An arginine on a loop of the target, a WYL domain-containing protein from Clostridium sp. BL8, lay where both chains of an antibody Fv met its surface. None of the antibodies described here was made or assayed; their structures and binding effects are all predictions.

Target sequence: MYDNYLKTSLEAHKAINIMYMKNSEITQRKIKVLKIRDEDIEAFCYLRHGIRHFRKENILAVEYIQ

Starting Fv: VH: QVQLVQSGAEVKKPGSSVKVSCKASGGTIRTLDISWVRQAPGQGLEWMGWIDRKYDVENYAQKFQGRVIITADESSNTAYMELNSLKSEDTAVYYCAKELHLYYYGSGENENVALEIWGQGTMVTVSS VL: DIVLTQTPLSLPVSLGDQASISCRSSQSLLDSEGNNYLHWYLQKPGQSPKLLIYKASNRFSGVPDRFSGSGSGTDFTLKISRVEAEDLGVYFCSQDATEAGLTFGAGTKLELK

The two are predicted to dock like this:
């Protein structure tokens, strides 16, 4: 469960790193959470410079950026 | 149509700083992703960093981390690039450029790719 | 950093020739959704670069259809079916596939024989 990390990113406007599974590939993404829903999040993705949706079940790890 | 107009040429001494401006028209700086790229005389292109004021994000190429500061001022609709501790190898034409925005209606996702619109360039010469 | 290697570095042509420029990437630019984050620019003498092709094969608005891009992963090609005088200049490939930022090829100068 990463809900506290996601909430902190949203409320403090801070970037976080996630490890994300999509199409059998794992990537690290730097994101800033914009909205938290029941099953997914909407975030600004630093890789794509745009809005992406991430399913919570596919988030394998989260960390704050030091 | 968005246009980017940059400040004029500058001659600087080693160890000093330069601040290049990039004024947007036909769009607002808040909604534009602005990258900065330089080109030494007769050389290729080198990306320095980018800024997005809407989400309050900026990122710098590792080579320039600690020497470059990229900002934007919404009231003047202008982005800025400041390069500190200048060396002779910093002699180049400096460009600002707007990223191309792609919106995906099915998912509501979007991304920026490539550099769609470029300023005219600002020559910065660093010499003793 | 992802290195982009362009060949040739200089391409002499006659007007009306077909031209082909290669860009090879040190890492795959293909993402898990099938997107290739490789772009092409033309810089005419004394001008800023202009976008020609984005995401390997998409012509940017206003770019003539004699320009085409192809390739995937690490190997990409820009073709000009019939070179015109306005096509002369330096062509750059570029990538924005990673969070480390953009890199550019060294350029290919398209010039008259």
């Amino acid at each position: 469960m990463y809900d506290n990390y996601l909430k902190t990113s949203l409320e403090a406007h801070k970037a976080i790193n996630i490890m994300y599974m999509k199409n059998s590939e794992i990537t690290q993404r730097k994101i800033k959470v914009l909205k938290i829903r029941d099953e997914d999040i909407e975030a600004f993705c630093y890789l794509r410079h745009g809005i992406r949706h991430f399913r919570k079940e596919n988030i394998l790890a989260v960390e704050y950026i030091q | 149509q968005v246009q980017l107009v940059q400040s004029g040429a500058e001659v600087k001494k080693p160890g000093s700083s330069v601040k290049v401006s990039c004024k947007a028209s036909g769009g607002t700086i808040r909604t534009l992703d602005i990258s900065w790229v330089r080109q030494a005389p007769g050389q290729g292109l080198e990306w320095m960093g980018w800024i997005d004021r809407k989400y309050d994000v900026e990122n710098y190429a590792q080579k320039f981390q600690g020497r470059v500061i990229i900002t934007a001022d919404e009231s003047s609709n202008t982005a800025y690039m400041e390069l500190n501790s200048l060396k002779s190898e910093d002699t180049a034409v400096y460009y600002c450029a707007k990223e191309l925005h792609l919106y995906y209606y099915g998912s509501g996702e979007n991304e920026n790719v490539a550099l769609e619109i470029w300023g005219q360039g600002t020559m910065v010469t660093v010499s003793s | 950093d992802i290195v982009l290697t362009q060949t040739p570095l200089s391409l002499p042509v006659s007007l009306g020739d077909q031209a082909s420029i290669s860009c090879r990437s040190s890492q795959s630019l293909l993402d898990s959704e099938g997107n290739n984050y490789l772009h092409w620019y033309l810089q005419k003498p004394g001008q800023s670069p202009k976008l020609l092709i984005y995401k390997a094969s998409n012509r940017f608005s206003g770019v003539p259809d004699r320009f085409s891009g192809s390739g995937s992963g690490t190997d990409f090609t820009l073709k000009i079916s019939r070179v015109e005088a306005e096509d002369l200049g330096v062509y750059f490939c570029s990538q924005d596939a990673t969070e480390a930022g953009l890199t550019f090829g060294a350029g290919t100068k398209l010039e008259l024989k």

Numbering runs sequentially along each chain, and residues without a heavy-chain or light-chain label belong to the target. The arginine, Arg48, touched CDR-H3, CDR-L1 and CDR-L3, while CDR-H2 covered nearby Leu34, Phe44 and Ile51. Each mutant was built on, and compared with, the best design so far, called the incumbent.

The first mutant combined heavy-chain Glu109Val with light-chain Tyr37Gln and Glu99Trp. The original residues had, respectively, formed a salt bridge with Arg52, leaned on Arg48 and hydrogen-bonded to the Lys30 backbone. Predicted binding dropped sharply. No reliable pose emerged, so the cause could not be traced.

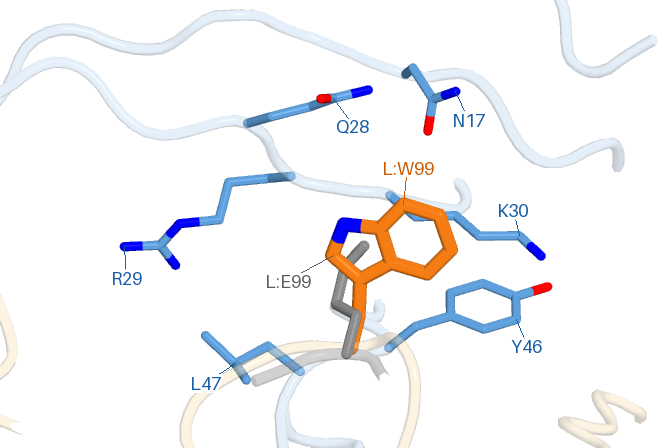
Light-chain Glu99Trp, with the old side chain gray, the new one orange, and target residues including Lys30 and Leu47 blue. Here and below, any dashes link polar atoms that lie close in one sampled model; some don't hold up in repeat predictions, and the text doesn't count them.

Heavy-chain Tyr55Gly and Glu111Pro replaced a ring resting on Leu34, Phe44 and Ile51 and a carboxylate paired with Arg48 and Arg52. Modelled binding was severely impaired. The pose was uncertain, though glycine offers no side chain for packing and proline can distort a loop.

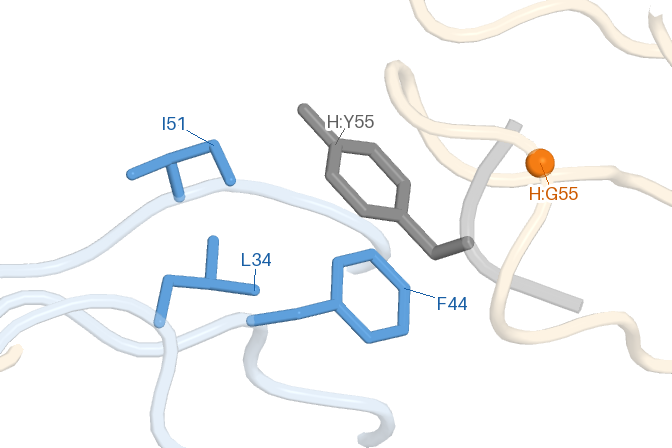
Heavy-chain Tyr55Gly beside Leu34, Phe44 and Ile51.

Light-chain Ser32Arg and Thr98Lys changed a serine touching Asn23 and Glu25 and a threonine grazing Leu47. Together they reduced computed binding. The arginine still met Glu25 but formed no salt bridge, and the backbone bond to Asn23 vanished, suggesting a poor fit.

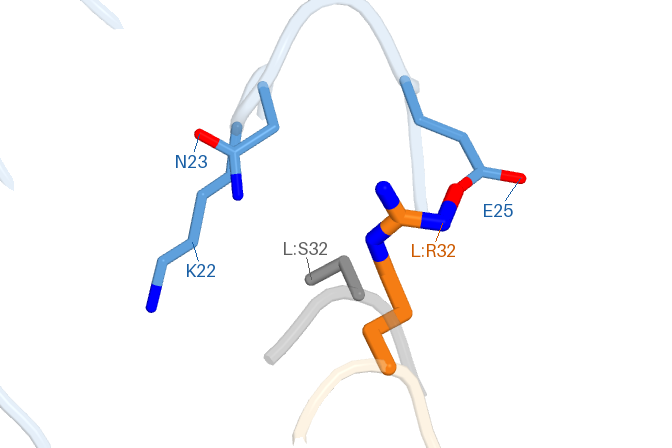
Light-chain Ser32Arg near Lys22, Asn23 and Glu25.

Heavy-chain Asn110Glu, Asn112Tyr and Val113Ile altered the CDR-H3 stretch running along Arg48 to Ile51. They rendered the antibody a weaker predicted binder. Backbone pairing survived, but the side-chain hydrogen bond from heavy-chain position 110 to Ile51 did not, probably because glutamate cannot donate one.

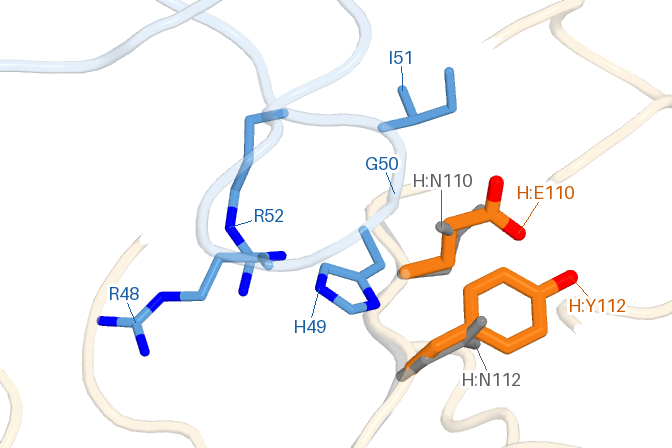
Heavy-chain Asn110Glu and Asn112Tyr along Arg48 to Arg52.

Heavy-chain Tyr55Phe and Asn110Gly, both at contacts with Ile51, were tried with light-chain Tyr37His, beside Arg48. Binding fell in the model. Phenylalanine kept the tyrosine's contacts and histidine hydrogen-bonded to Arg48, so suspicion rested on glycine, which gave up both packing and the side-chain bond to Ile51.

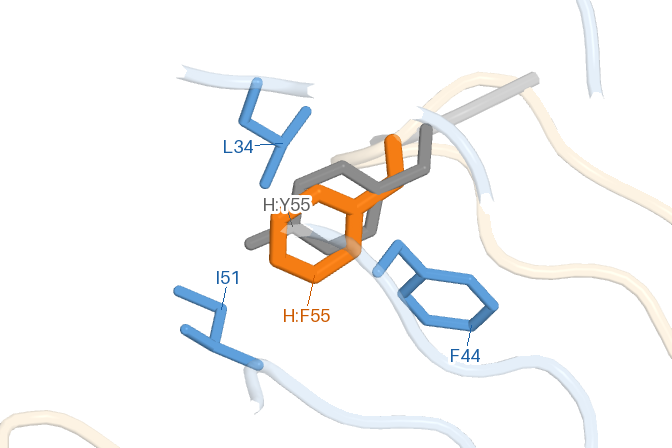
Heavy-chain Tyr55Phe facing Leu34, Phe44 and Ile51.

Heavy-chain Tyr55Phe and Asn110Leu revisited those Ile51 contacts, alongside light-chain Asp96Asn, where the backbone bonded to Arg48. Predicted binding was impaired. Leucine packed against Gly50 and Ile51 but could not supply the side-chain hydrogen bond, hinting that packing alone was insufficient there.

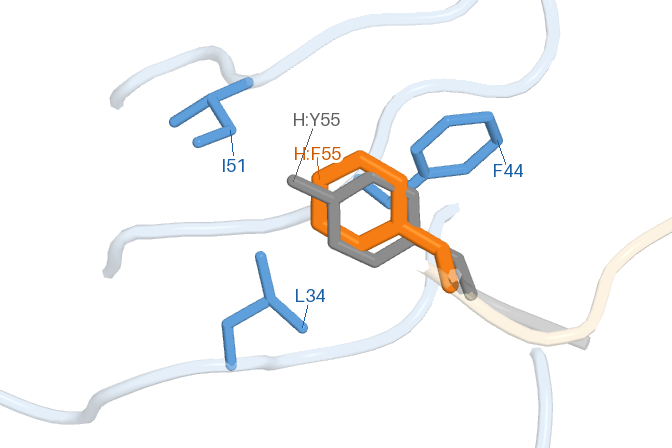
Heavy-chain Tyr55Phe with Leu34, Phe44 and Ile51.

Heavy-chain Glu111Trp and light-chain Tyr37Glu exchanged two residues flanking Arg48. The pair greatly reduced computed binding. With no trustworthy pose, crowding of the arginine by tryptophan remained only a guess.

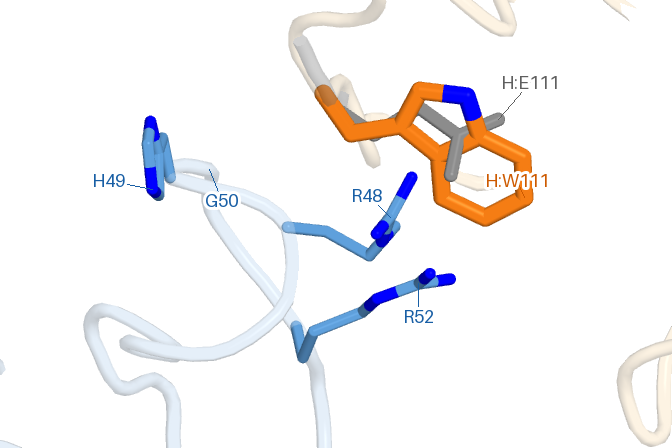
Heavy-chain Glu111Trp near Arg48 and Arg52.

Heavy-chain Tyr55Val shortened the side chain covering Leu34, Phe44 and Ile51, while light-chain Ala97Val enlarged one skimming Leu47 and Arg48. This left a weaker binder in the model. Heavy-chain Val55 reached only Phe44 of the three, and heavy-chain Asp56 lost its bond to Lys32. Valine was probably too short to span the patch.

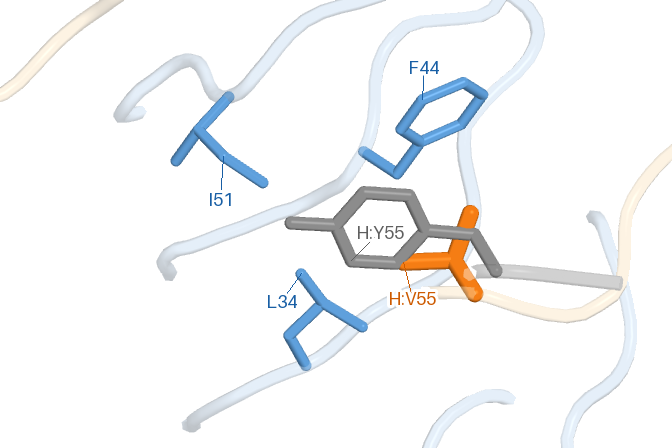
Heavy-chain Tyr55Val opposite Leu34, Phe44 and Ile51.

Next came heavy-chain Val57Ile, at a contact with Lys32, Phe44 and Tyr46, and light-chain Glu99Asp, at one with Lys30 and Leu47. Predicted binding dropped. Each position lost its lysine contact, perhaps because isoleucine shifted CDR-H2 and aspartate had less reach.

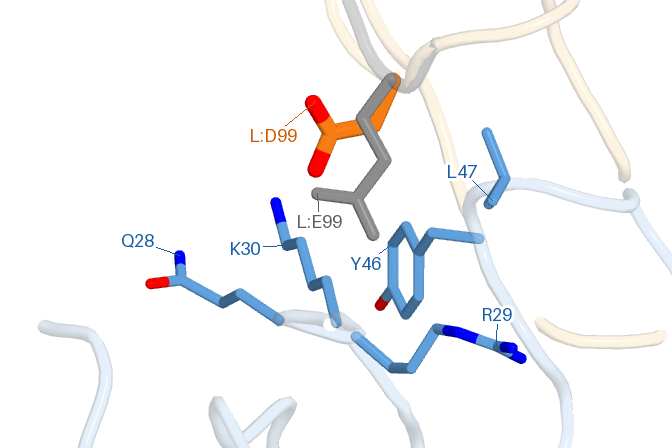
Light-chain Glu99Asp near Lys30, Tyr46 and Leu47.

Heavy-chain Val57Ser and light-chain Glu99Ile changed those same contacts, joined by heavy-chain Asp33Lys at the edge of His49. Modelled binding was roughly preserved, and the incumbent stayed. Serine hydrogen-bonded to Lys32 and Tyr46, isoleucine settled against Tyr46, and the new lysine lay on His49. These gains may have offset the lost Lys30 contact.

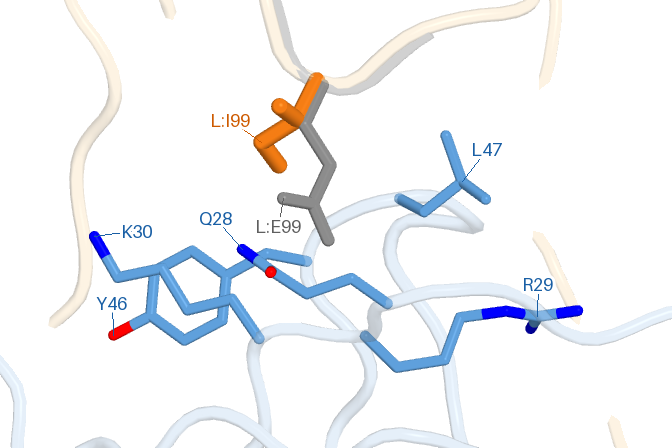
Light-chain Glu99Ile beside Lys30, Tyr46 and Leu47.

Heavy-chain Asn110Ser and light-chain Asp96Asn changed residues bonded to Ile51 and Arg48, respectively. They boosted predicted binding, and this mutant became the incumbent. Serine shed some packing but kept both backbone and side-chain bonding to Ile51. Elsewhere, heavy-chain Asp33 and Asp52 engaged His49, while heavy-chain Trp50 lost its bond to His49 and heavy-chain Glu111 its salt bridge to Arg48. A small hydrogen-bond donor plausibly suited the strand edge, although neither mutation was tried alone.

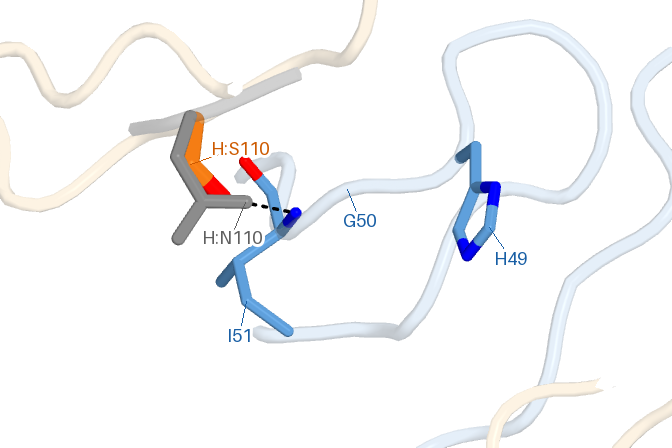
Heavy-chain Asn110Ser alongside His49, Gly50 and Ile51.

Heavy-chain Glu99Leu and Ser107Leu came with light-chain Ser32Gly. The old residues had, in turn, bonded to His49, brushed His53 and bonded to Asn23 and Glu25. The mutations made the antibody a poorer computed binder. Heavy-chain Leu99 merely packed on His49, and glycine kept only a backbone bond to Glu25. The polar losses apparently outweighed new bonds elsewhere in CDR-H3.

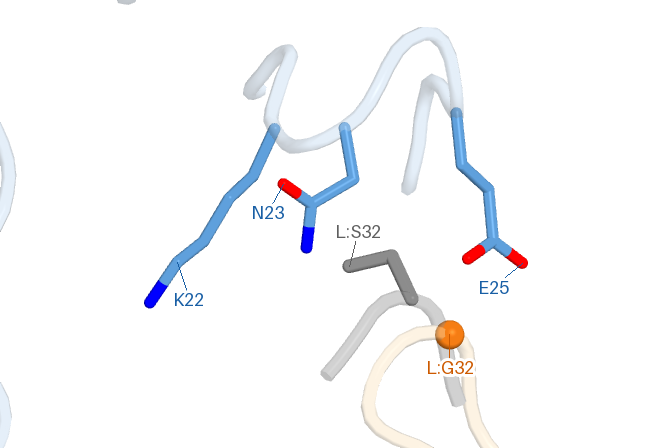
Light-chain Ser32Gly near Lys22, Asn23 and Glu25.

Light-chain Ser32Phe, Glu33Leu and Tyr37Asp recast CDR-L1, where serine had held Asn23 and Glu25, glutamate Lys22 and Arg52, and tyrosine Arg48. Binding declined in the model. Aspartate gained a salt bridge to Arg48, but phenylalanine abandoned Glu25 and leucine found no lasting partner, probably a net loss on this charged surface.

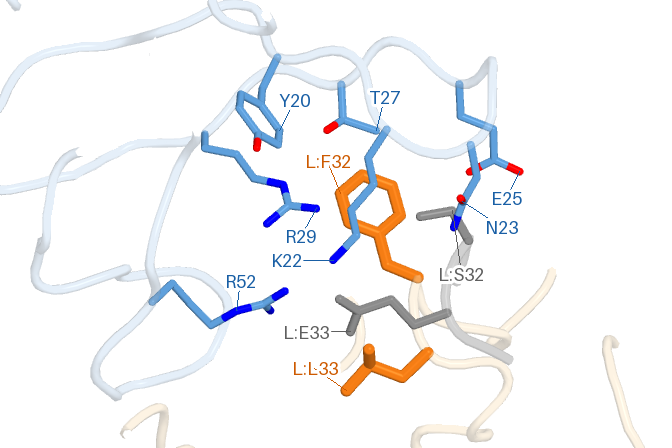
Light-chain Ser32Phe and Glu33Leu among Lys22, Asn23, Glu25 and Arg52.

Heavy-chain Ser110Asp, at Ile51, accompanied light-chain Asp31Ser, on the fringe of Glu25, and light-chain Tyr37Val, against Arg48. Predicted binding was badly impaired. Aspartate retained the bonds to Ile51, so those alone did not ensure success. Valine scarcely reached Arg48 and heavy-chain Glu109 stopped packing on His53, either of which may have contributed.

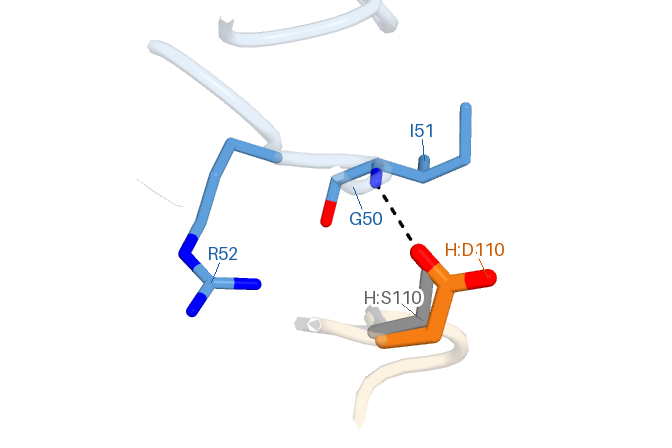
Heavy-chain Ser110Asp beside Gly50, Ile51 and Arg52.

Heavy-chain Val57Gly and Glu111Asn replaced the valine lying on Lys32, Phe44 and Tyr46 and the glutamate lying on Arg48. They cut computed binding steeply. No dependable pose was found, leaving lost packing a plausible but unconfirmed cause.

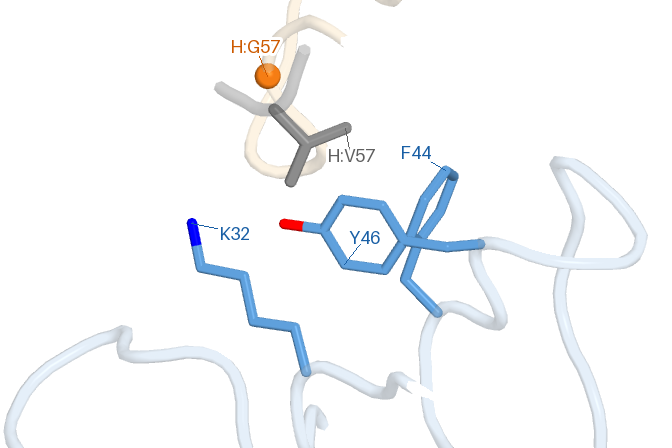
Heavy-chain Val57Gly, laid onto the incumbent's pose, with Lys32, Phe44 and Tyr46.

Heavy-chain Asp33Val, Asp52Asn and Glu58Ser removed two carboxylates touching His49 and one grazing Tyr46. They rendered the antibody a stronger predicted binder, and all three passed into the new incumbent. The new residues hardly touched the target, but heavy-chain Trp50 regained its bond to His49 and heavy-chain Asn112 switched to that histidine's backbone. Direct contacts did not explain the gain; shedding clustered negative charge may have helped neighbours settle.

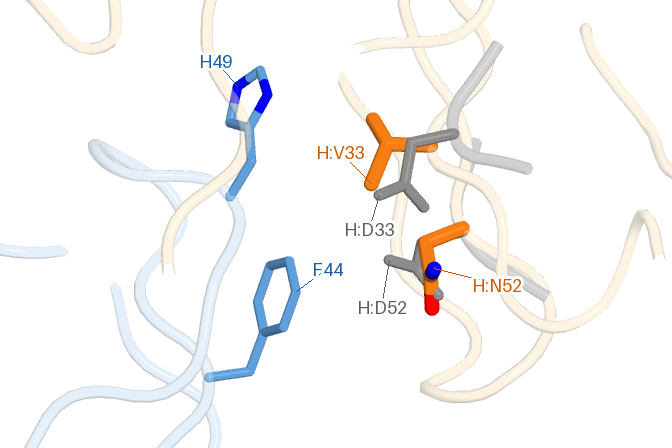
Heavy-chain Asp52Asn and Asp33Val near Phe44 and His49.

Heavy-chain Glu109Ser, at a contact with Arg52 and His53, was tried with light-chain Thr98Ile and Glu99Tyr, near Leu47 and Lys30. Modelled binding dropped. Tyrosine kept the glutamate's contacts and added Tyr46, whereas serine all but left the target, making its lost salt bridge and hydrogen bond the likelier cause.

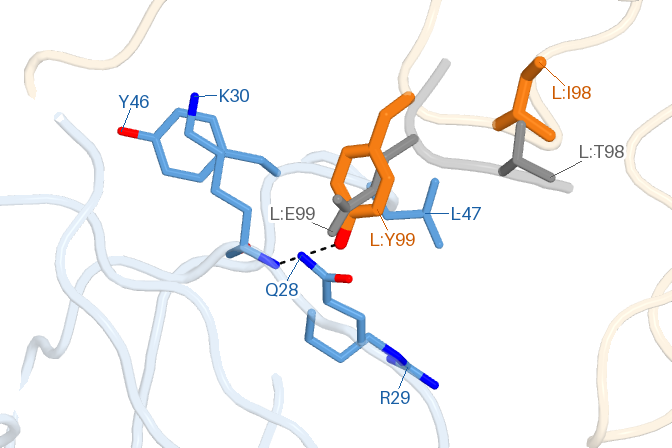
Light-chain Glu99Tyr and Thr98Ile beside Lys30, Tyr46 and Leu47.

Heavy-chain Glu109Arg and light-chain Ser32Asp changed partners of Arg52 and Glu25, respectively. Predicted binding was impaired. Each new side chain faced a like charge, and repulsion probably outweighed the aspartate's new salt bridge to Arg29.

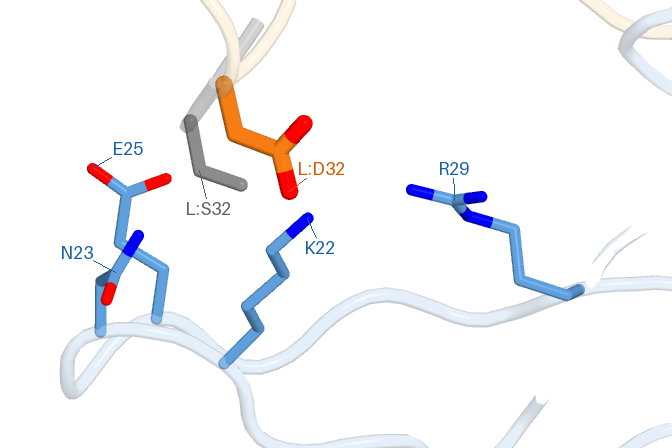
Light-chain Ser32Asp among Lys22, Asn23, Glu25 and Arg29.

The best design overall carried heavy-chain Asp33Val, Asp52Asn, Glu58Ser and Asn110Ser with light-chain Asp96Asn. It was predicted to bind far better than the starting Fv, through a confidently modelled interface.

Final Fv: VH: QVQLVQSGAEVKKPGSSVKVSCKASGGTIRTLVISWVRQAPGQGLEWMGWINRKYDVSNYAQKFQGRVIITADESSNTAYMELNSLKSEDTAVYYCAKELHLYYYGSGESENVALEIWGQGTMVTVSS VL: DIVLTQTPLSLPVSLGDQASISCRSSQSLLDSEGNNYLHWYLQKPGQSPKLLIYKASNRFSGVPDRFSGSGSGTDFTLKISRVEAEDLGVYFCSQNATEAGLTFGAGTKLELK

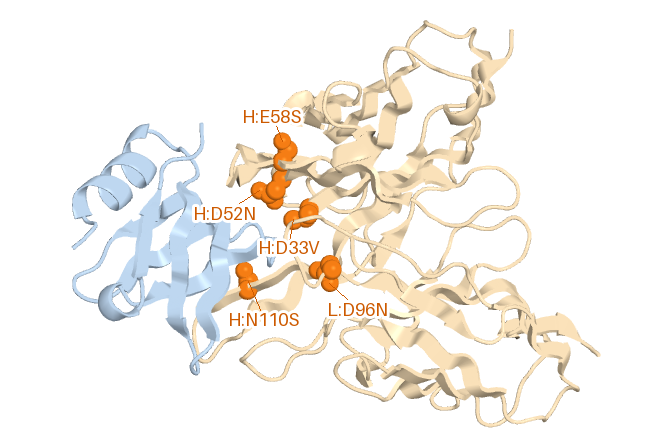
The whole final complex, with the target pale blue, the antibody pale orange and the mutated side chains as orange spheres.

The predictions favored a CDR-H2 that covered the hydrophobic patch, with an aromatic ring at heavy-chain 55, flanked by heavy-chain Val57 and the never-mutated heavy-chain Trp50. In CDR-H3 they favored a small neutral hydrogen-bond donor at heavy-chain 110 against the Ile51 backbone, and glutamates at heavy-chain 99, 109 and 111 facing His49, Arg52 and Arg48. Neutral residues were preferred to acids at heavy-chain 33, 52 and 58, taken as a group. The preferred light chain kept Ser32 by the target's Glu25, Glu33 by its Lys22 and Tyr37 on its Arg48.

Because mutations always came in combination, these preferences remained inferences. Modelled binding generally suffered in mutants that put glycine at packing positions, crowded light-chain 32, replaced the side chains flanking Arg48, or set like charges against Arg52 and Glu25.